# Designing a Minibinder for the Toxin Doc

Our target is the bacterial toxin Doc: MTEPRRLTSEEVRVAHERQLVRFGGPPGLRDENALESALARPVNRWRYEEADLASLAAAYAFGLARNHAFVDGNKRIAFVAMMLFLRLNGARFAPDQAQATAIILGLAAGEIDEAGLTRWIRDNWPA

We start from this 90-residue minibinder: SLKDLKRFNGNVDMMVLLYVILIGRAKKAGDKEKLKEIKKKFKKDAKKYKKKLKKLVDDALKDTDDGDDIKEIKSLKKELKKYIKINLNQ

Structure prediction before any mutation:
């Protein structure tokens, strides 16, 4: 498959900022290197591994939820970036919202790994 | 229901964020024709979402007699209409 359309650091920062304006929380990028590392994860996966849209979306969510690049809203931007990436690449992923919330909480808590998130995305992929 | 309206709130947010990204990319590329196309699509989708918002509000109001729920439904309706309008004008 050709390289999927990526999210840039600037685009993720803009999305995060808008999430905080709308939903509250203190603004700010706490660790620019942590953000860059999180966004390199899906690029490296596509470059060096057999990847599909589900595994790349999971890489976005995993890196953003676990690297804690922002002062606040790390779980929210992890989910938002995952969903934006999928929509940008033509996927109509629309999971059950309660289940998605539980999955992202589990990811952030270390209870769900990247492979588990990938499996959940594939299991809930639109028909 | 009020639950469905709250879920729709997230859907509006995702639609707006996607168009913000697409508009930013077209501006960076200097692609005036693509920018015009994207803004036209955003306006068309915003119209569809406003129509769905009206239906979801009507359904949510039919589902409840609770004064607090009614106040929240009306507040959310106003907030979402304003949010869509503000972002269309960028």

The site on Doc is mostly helical. Val80, Met83, Leu84 and Leu88 form a hydrophobic patch, and around it lie charged and polar residues, including Glu10, Glu11, Arg18, Gln19, Arg22 and Arg87. The binder lays its first helix along this surface, while its third helix reaches Doc's Arg18 and Arg22.

Every structure and binding effect we discuss is computed, and none has been measured at the bench. Each mutant is built from, and compared with, the best design so far, which I call the parent.

## The arginine rim and the hydrophobic patch

We begin with two binder edits, asparagine 11 to aspartate in helix 1 and tyrosine 83 to phenylalanine in helix 3. Asn11 only grazes Doc's Arg87, and Tyr83 rests against Doc's Arg22. This mutant is a keeper, predicted to bind better, and becomes the parent. Both new residues make the same contacts as the old, so the contacts alone don't explain the gain.

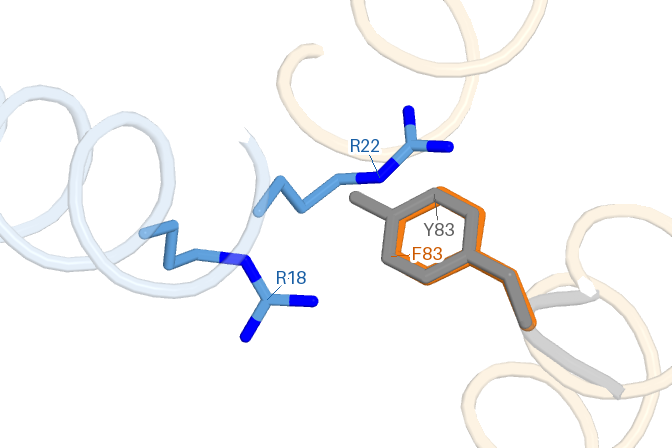
Tyrosine 83 to phenylalanine, with the old side chain in gray, the new one in orange, and Doc's Arg18 and Arg22 in blue. Only one of the repeated predictions is pictured each time, with dashes for its possible hydrogen bonds; the text follows the consensus of the predictions, so the two can differ.

Now take phenylalanine 83 to tyrosine, returning the hydroxyl to the ring that lies on Doc's Arg22. In silico, this should not appreciably alter affinity, and the parent keeps Phe83. Either ring sits against the arginine. That points to Asp11 as the source of the earlier gain, perhaps through a loose electrostatic attraction to Doc's Arg87.

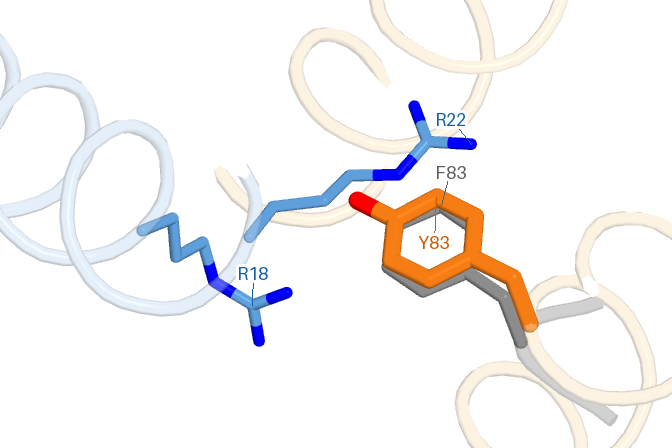
Phenylalanine 83 to tyrosine, beside Doc's Arg18 and Arg22.

Next is methionine 14 to isoleucine, in helix 1. The methionine stretches across Doc's Val80, Met83, Leu84 and Arg87. Placed in the parent, the edit shifts predicted binding favorably, and we carry it forward. Ile14 settles on Val80 and Met83, a smaller footprint. A compact, branched side chain may fit more neatly here, with less flexibility to lose on binding.

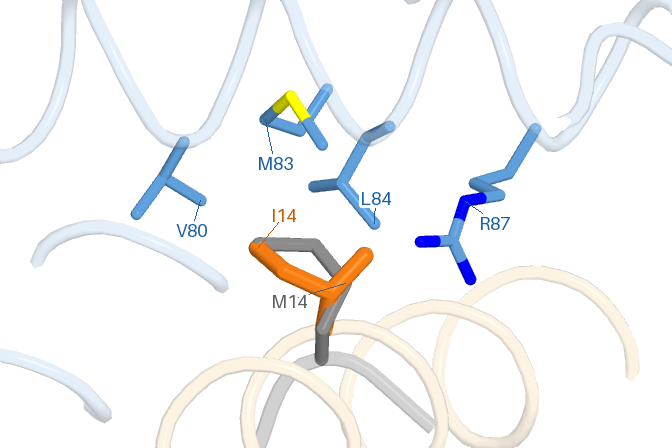
Methionine 14 to isoleucine, facing Doc's Val80, Met83, Leu84 and Arg87.

Farther along that helix comes arginine 25 to serine. On Doc, this arginine forms a salt bridge with Glu11, hydrogen-bonds to the Arg6 backbone, leans on Leu88 and sits near the like-charged Arg5. The prediction is no real gain or loss, so Arg25 stays.

Ser25 hydrogen-bonds to Glu11. Elsewhere, the binder's Asp13 gains a salt bridge with Doc's Arg76, and its Ile21 leaves Doc's Leu84. The new contacts and relief from charge repulsion may offset what is lost.

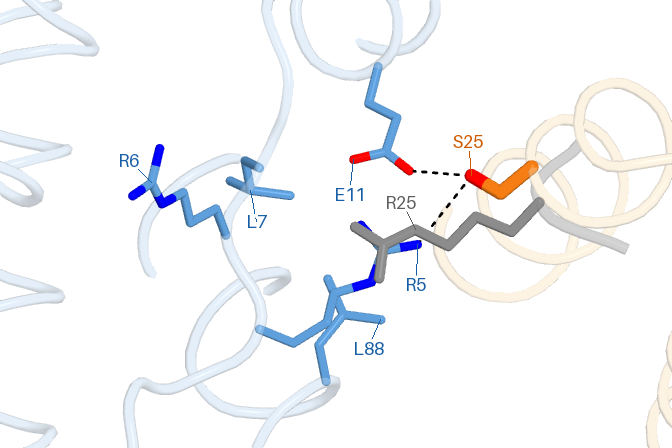
Arginine 25 to serine, among Doc's Arg5, Arg6, Glu11 and Leu88.

What about isoleucine 14 to arginine, at the position resting on Doc's Val80 and Met83? In silico, this should lower affinity sharply. Arg14 holds on to Met83 only, and the binder's Ile21 loses Doc's Leu84. A positive charge is probably costly against this hydrophobic surface, especially with Doc's Arg87 nearby.

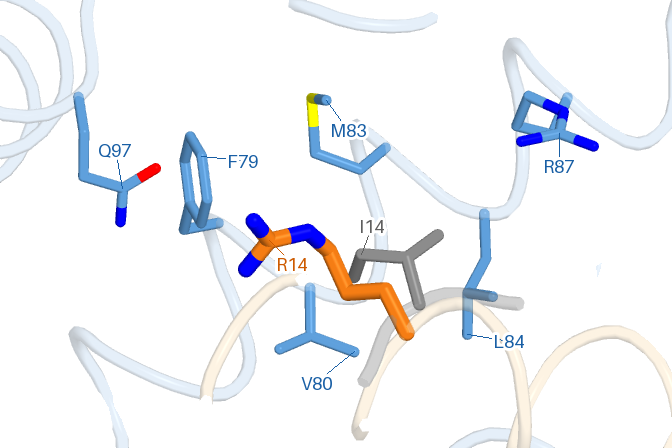
Isoleucine 14 to arginine, near Doc's Val80, Met83, Leu84 and Arg87.

## The third helix

Here we try asparagine 87 to alanine. The binder's asparagine hydrogen-bonds to Doc's Arg18. In the parent, the edit shifts computed binding unfavorably. Ala87 makes no lasting contact with the target, and since a methyl group cannot accept a hydrogen bond, that missing link is the likely cost.

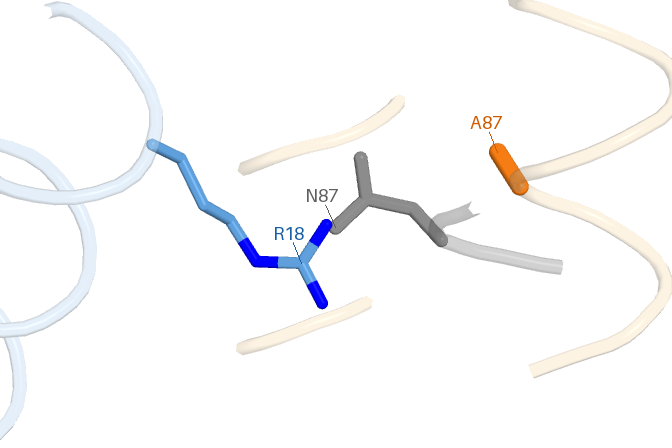
Asparagine 87 to alanine, beside Doc's Arg18.

On the same helix, consider glutamate 79 to proline. Glu79 only brushes Doc's Arg22. We drop this mutant, which is predicted to bind far worse. Pro79 has no stable contact with Doc, but so small a loss hardly explains the result. Proline lacks the backbone amide hydrogen a helix relies on, so it probably disturbs the binder's own structure.

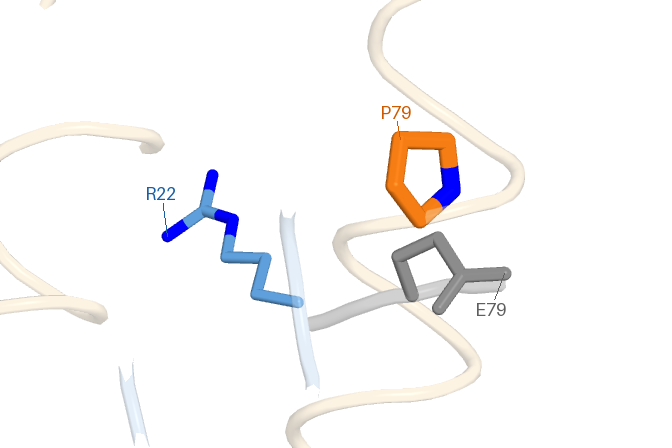
Glutamate 79 to proline, near Doc's Arg22.

## The middle of the first helix

Our next edit is leucine 17 to tyrosine. Leu17 nestles among Doc's Arg18, Gln19 and Leu84. By computation, the edit should lower affinity. Yet Tyr17 keeps those neighbors and adds Val80, while the binder's Arg7 gains a hydrogen bond to the backbone of Doc's Ala94. The contacts don't explain the decline, though the larger ring may fit less comfortably.

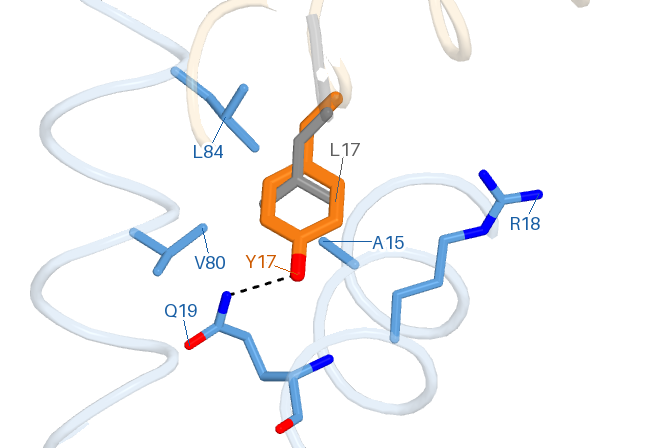
Leucine 17 to tyrosine, among Doc's Arg18, Gln19, Val80 and Leu84.

One turn along is isoleucine 21 to lysine. Ile21 lies against Doc's Glu11 and Leu84. This edit moves predicted binding strongly in the unfavorable direction, and the binder can no longer be placed on Doc with confidence. You might picture lysine pairing with Glu11, but hydrophobic packing beside Leu84 appears to matter more.

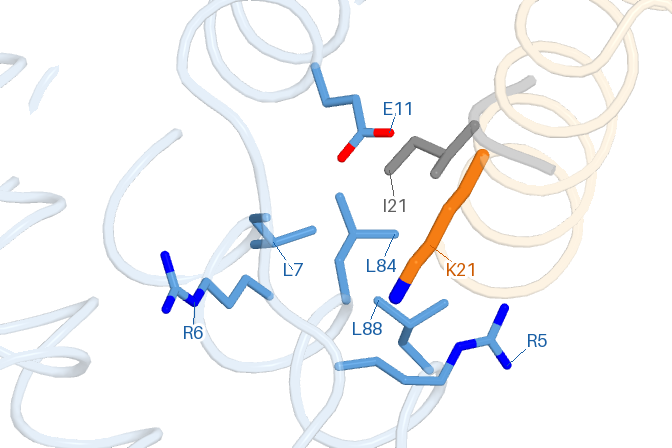
Isoleucine 21 to lysine, with the mutant laid onto the earlier design's pose near Doc's Glu11, Leu84 and Leu88.

Now we have a pair, aspartate 13 to glycine and leucine 22 to tyrosine. Asp13 hydrogen-bonds to Doc's Gln19 and forms a salt bridge with its Arg22, while the binder's Leu22 just skims Doc's Arg5 and Leu88. This mutant is dropped, with weaker predicted binding.

Tyr22 rests on Leu88, but Gly13 hardly reaches Arg22. Losing the polar links and putting flexible glycine in a helix could both hurt, though we cannot separate the two edits.

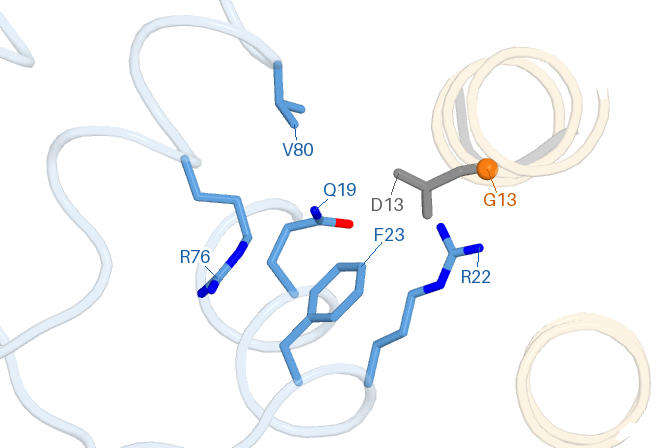
Aspartate 13 to glycine, near Doc's Gln19, Arg22, Phe23 and Arg76.

Take leucine 17 to arginine, again in the space between Doc's Arg18, Gln19 and Leu84. In silico, affinity should fall steeply. No reliable bound arrangement emerges, so we have no new contacts to read. Plausibly, the edit buries a positive charge next to Doc's own Arg18.

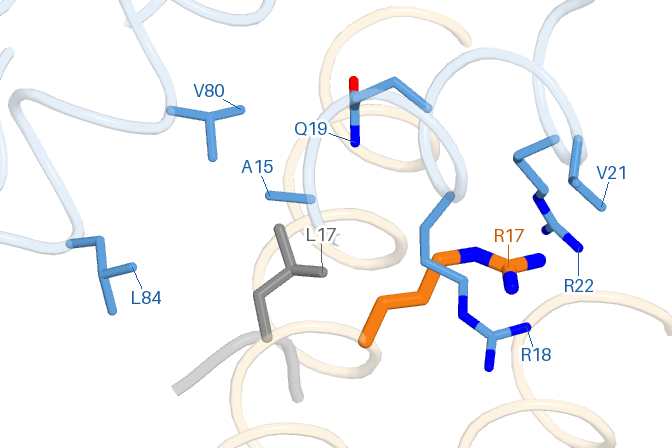
Leucine 17 to arginine, with Doc's Arg18, Gln19, Arg22 and Leu84.

The next mutant combines leucine 17 to tyrosine with isoleucine 21 to glutamine. Both old residues touch Doc's Leu84, with Leu17 also meeting its Arg18 and Gln19, and Ile21 its Glu11. Together, the edits shift modelled binding very unfavorably and leave the binder's placement uncertain. Tyr17 alone does less harm, which suggests that a polar residue at position 21 adds to the damage.

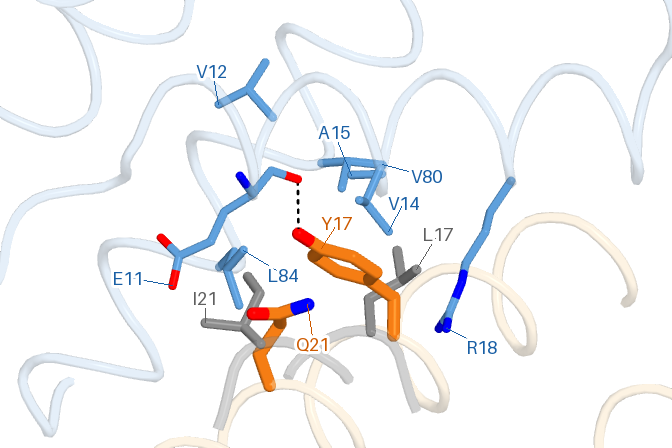
Leucine 17 to tyrosine and isoleucine 21 to glutamine, near Doc's Glu11, Ala15, Arg18 and Leu84.

## Around Doc's arginines

Consider methionine 15 to tryptophan, at a helix 1 position in glancing contact with Doc's Arg87. We set this mutant aside, since it is expected to bind worse. Trp15 finds no steady partner, although the binder's Ile14 now meets Arg87 and its Gln90 hydrogen-bonds to Doc's Arg18. These contacts offer no clear reason for the loss.

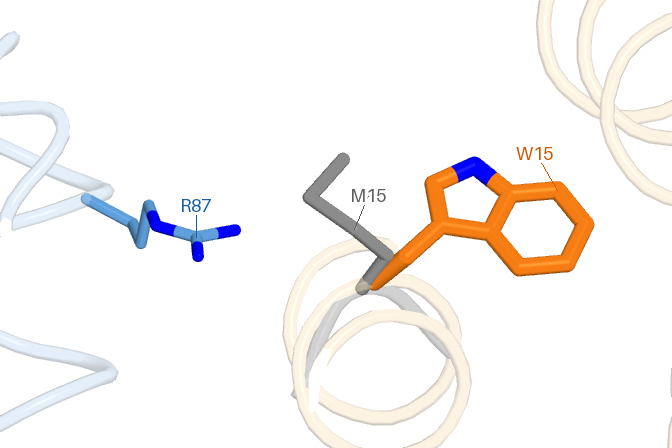
Methionine 15 to tryptophan, beside Doc's Arg87.

Now both helices change, with asparagine 9 to aspartate and asparagine 87 to tyrosine. The asparagines hydrogen-bond to Doc's Arg22 and Arg18, respectively. In silico, the pair should weaken binding. Asp9 forms a salt bridge with Arg22, and Tyr87 still hydrogen-bonds to Arg18. Keeping the same partners is evidently no guarantee, and either edit could be responsible.

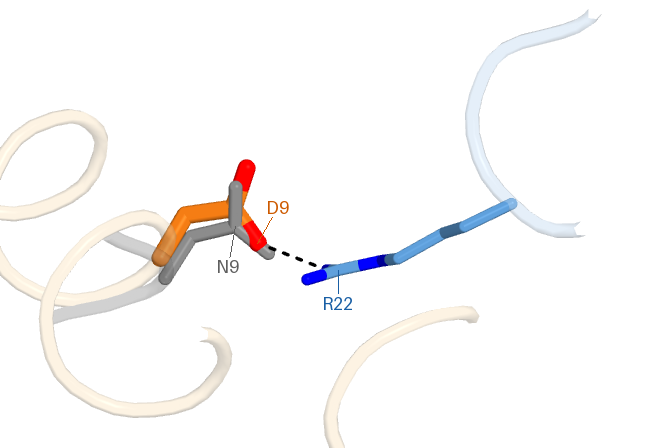
Asparagine 9 to aspartate, beside Doc's Arg22.

Then comes asparagine 87 to leucine, replacing the amide that bonds to Doc's Arg18 with a hydrocarbon of similar size. Placed in the parent, it shifts predicted binding unfavorably. Leu87 makes no persistent contact, though the binder's Ile14 picks up Doc's Arg87. As with alanine, the lost hydrogen bond is the likely explanation.

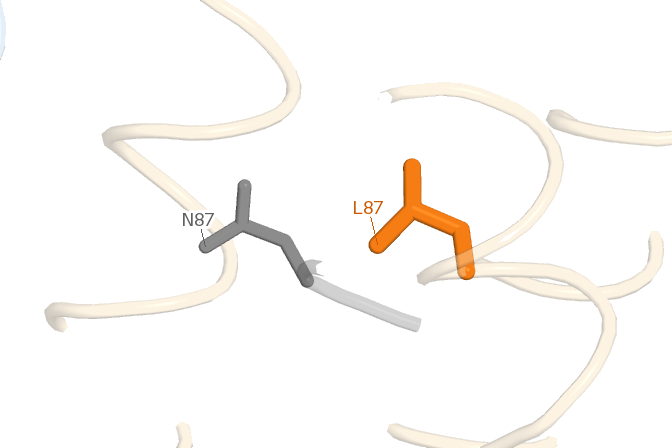
Asparagine 87 to leucine, with the old binder laid onto the new pose and no Doc residue close enough to draw.

Another pair is leucine 17 to phenylalanine with asparagine 87 to glutamate. Leu17 touches Doc's Arg18, Gln19 and Leu84, and Asn87 bonds to that same Arg18. This mutant also goes, as its computed binding is worse.

Phe17 contacts Doc's Val14, Ala15, Arg18 and Leu84, and Glu87 forms a salt bridge with Arg18, but the binder's Ile14 loses Doc's Val80. A ring may be too bulky at position 17, as tyrosine suggests, although this mutant doesn't isolate it.

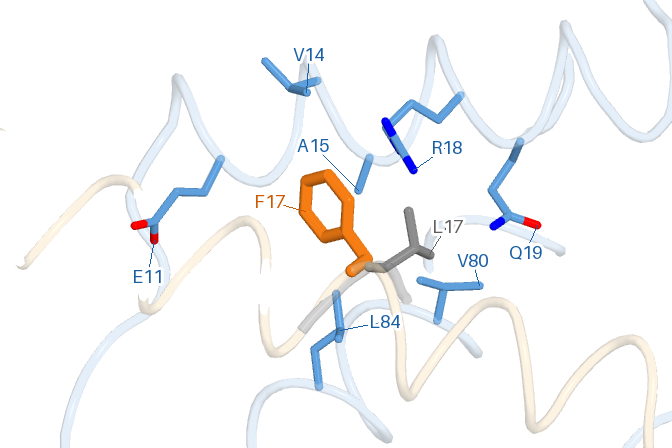
Leucine 17 to phenylalanine, among Doc's Val14, Ala15, Arg18 and Leu84.

## Along the first helix's binding face

Next, take aspartate 13 to asparagine. Asp13 has a hydrogen bond to Doc's Gln19 and a salt bridge to its Arg22. In silico, the edit should raise affinity, and this mutant becomes the parent. Asn13 hydrogen-bonds to both partners. A neutral amide gives up its surrounding water more easily than a carboxylate, which may outweigh the lost salt bridge.

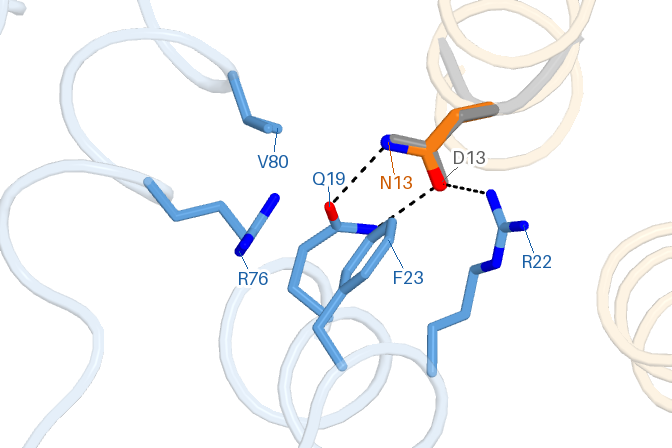
Aspartate 13 to asparagine, near Doc's Gln19, Arg22, Phe23 and Val80.

We turn to isoleucine 21 to histidine, where the old side chain meets Doc's Glu11 and Leu84. In the new parent, this shifts predicted binding sharply for the worse, and no trustworthy complex appears. Like lysine, the polar ring probably cannot replace isoleucine's hydrophobic fit.

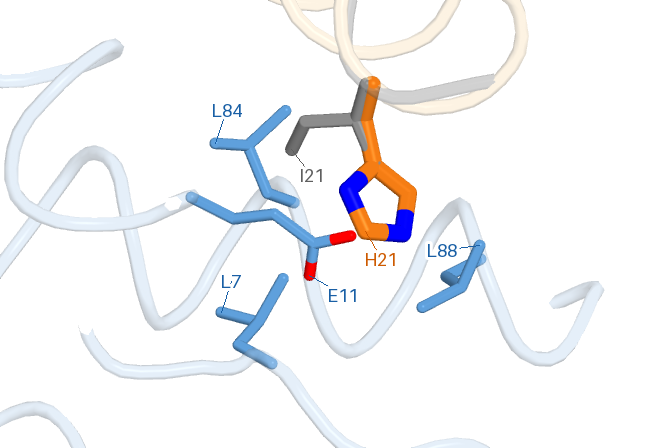
Isoleucine 21 to histidine, with the mutant laid onto the earlier design's pose near Doc's Leu7, Glu11, Leu84 and Leu88.

Now consider leucine 18 to asparagine. The binder's Leu18 sits against Doc's Leu88. We drop this mutant, which is predicted to bind worse, and Asn18 turns out to lie against Doc's Arg87 instead.

The binder's Val20 and Ile21 gain contact with Doc's Arg18 and Leu88, respectively, and its Glu79 forms a salt bridge with Doc's Arg22. Meanwhile, its Leu17 loses Doc's Gln19 and its Arg25 loses Leu88. The rearrangement apparently fails to make up for the leucine pairing.

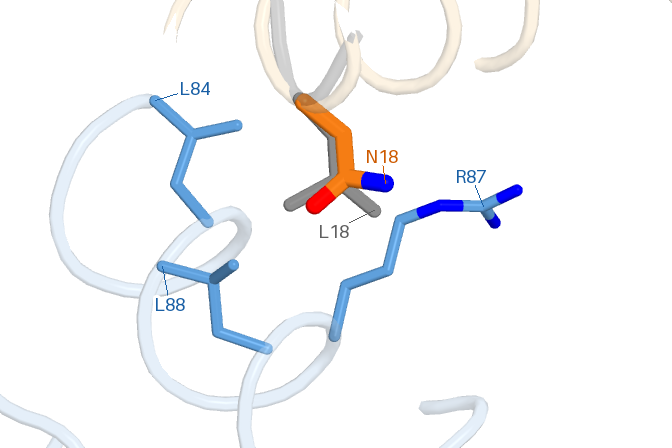
Leucine 18 to asparagine, beside Doc's Leu84, Arg87 and Leu88.

## The whole interface

The best design carries asparagine 11 to aspartate, aspartate 13 to asparagine, methionine 14 to isoleucine and tyrosine 83 to phenylalanine. It is predicted to bind far better than the start, with a confidently modelled interface.

Here is its sequence: SLKDLKRFNGDVNIMVLLYVILIGRAKKAGDKEKLKEIKKKFKKDAKKYKKKLKKLVDDALKDTDDGDDIKEIKSLKKELKKFIKINLNQ

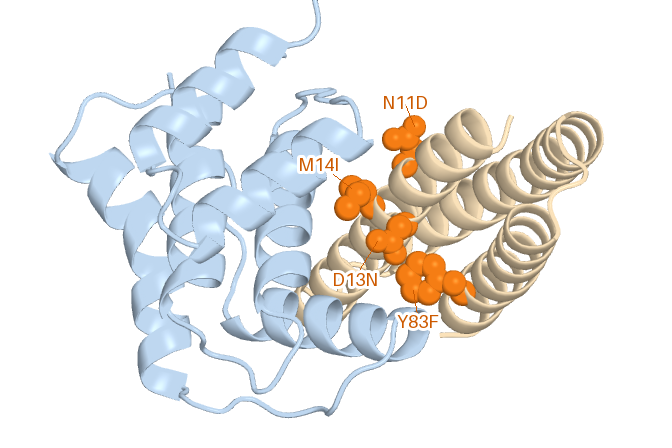
The final complex, with Doc in pale blue, the binder in pale orange, and side chains that differ from the start as orange spheres.

So what does Doc want from a binder? The predictions favor a stripe of medium-sized aliphatic side chains on helix 1, with Ile14 on Doc's Val80 and Met83, Leu17 and Ile21 around its Leu84, and Leu18 on its Leu88.

Beside that stripe, they favor neutral amides, with the binder's Asn13 bonding to Doc's Gln19 and Arg22, and its Asn87 to Doc's Arg18. The binder's Asn9 also bonds to Arg22, though it is never edited alone. Aspartate seems helpful at binder position 11, position 83 accepts phenylalanine or tyrosine, and position 25 accepts arginine or serine.

Above all, the predictions argue against positive charge at binder positions 14, 17 and 21, polar residues at 21, and proline at 79 in helix 3. They also disfavor aromatic rings at 17, tryptophan at 15 and asparagine at 18. On this surface, a side chain's size and polarity appear to matter more than how many neighbors it touches.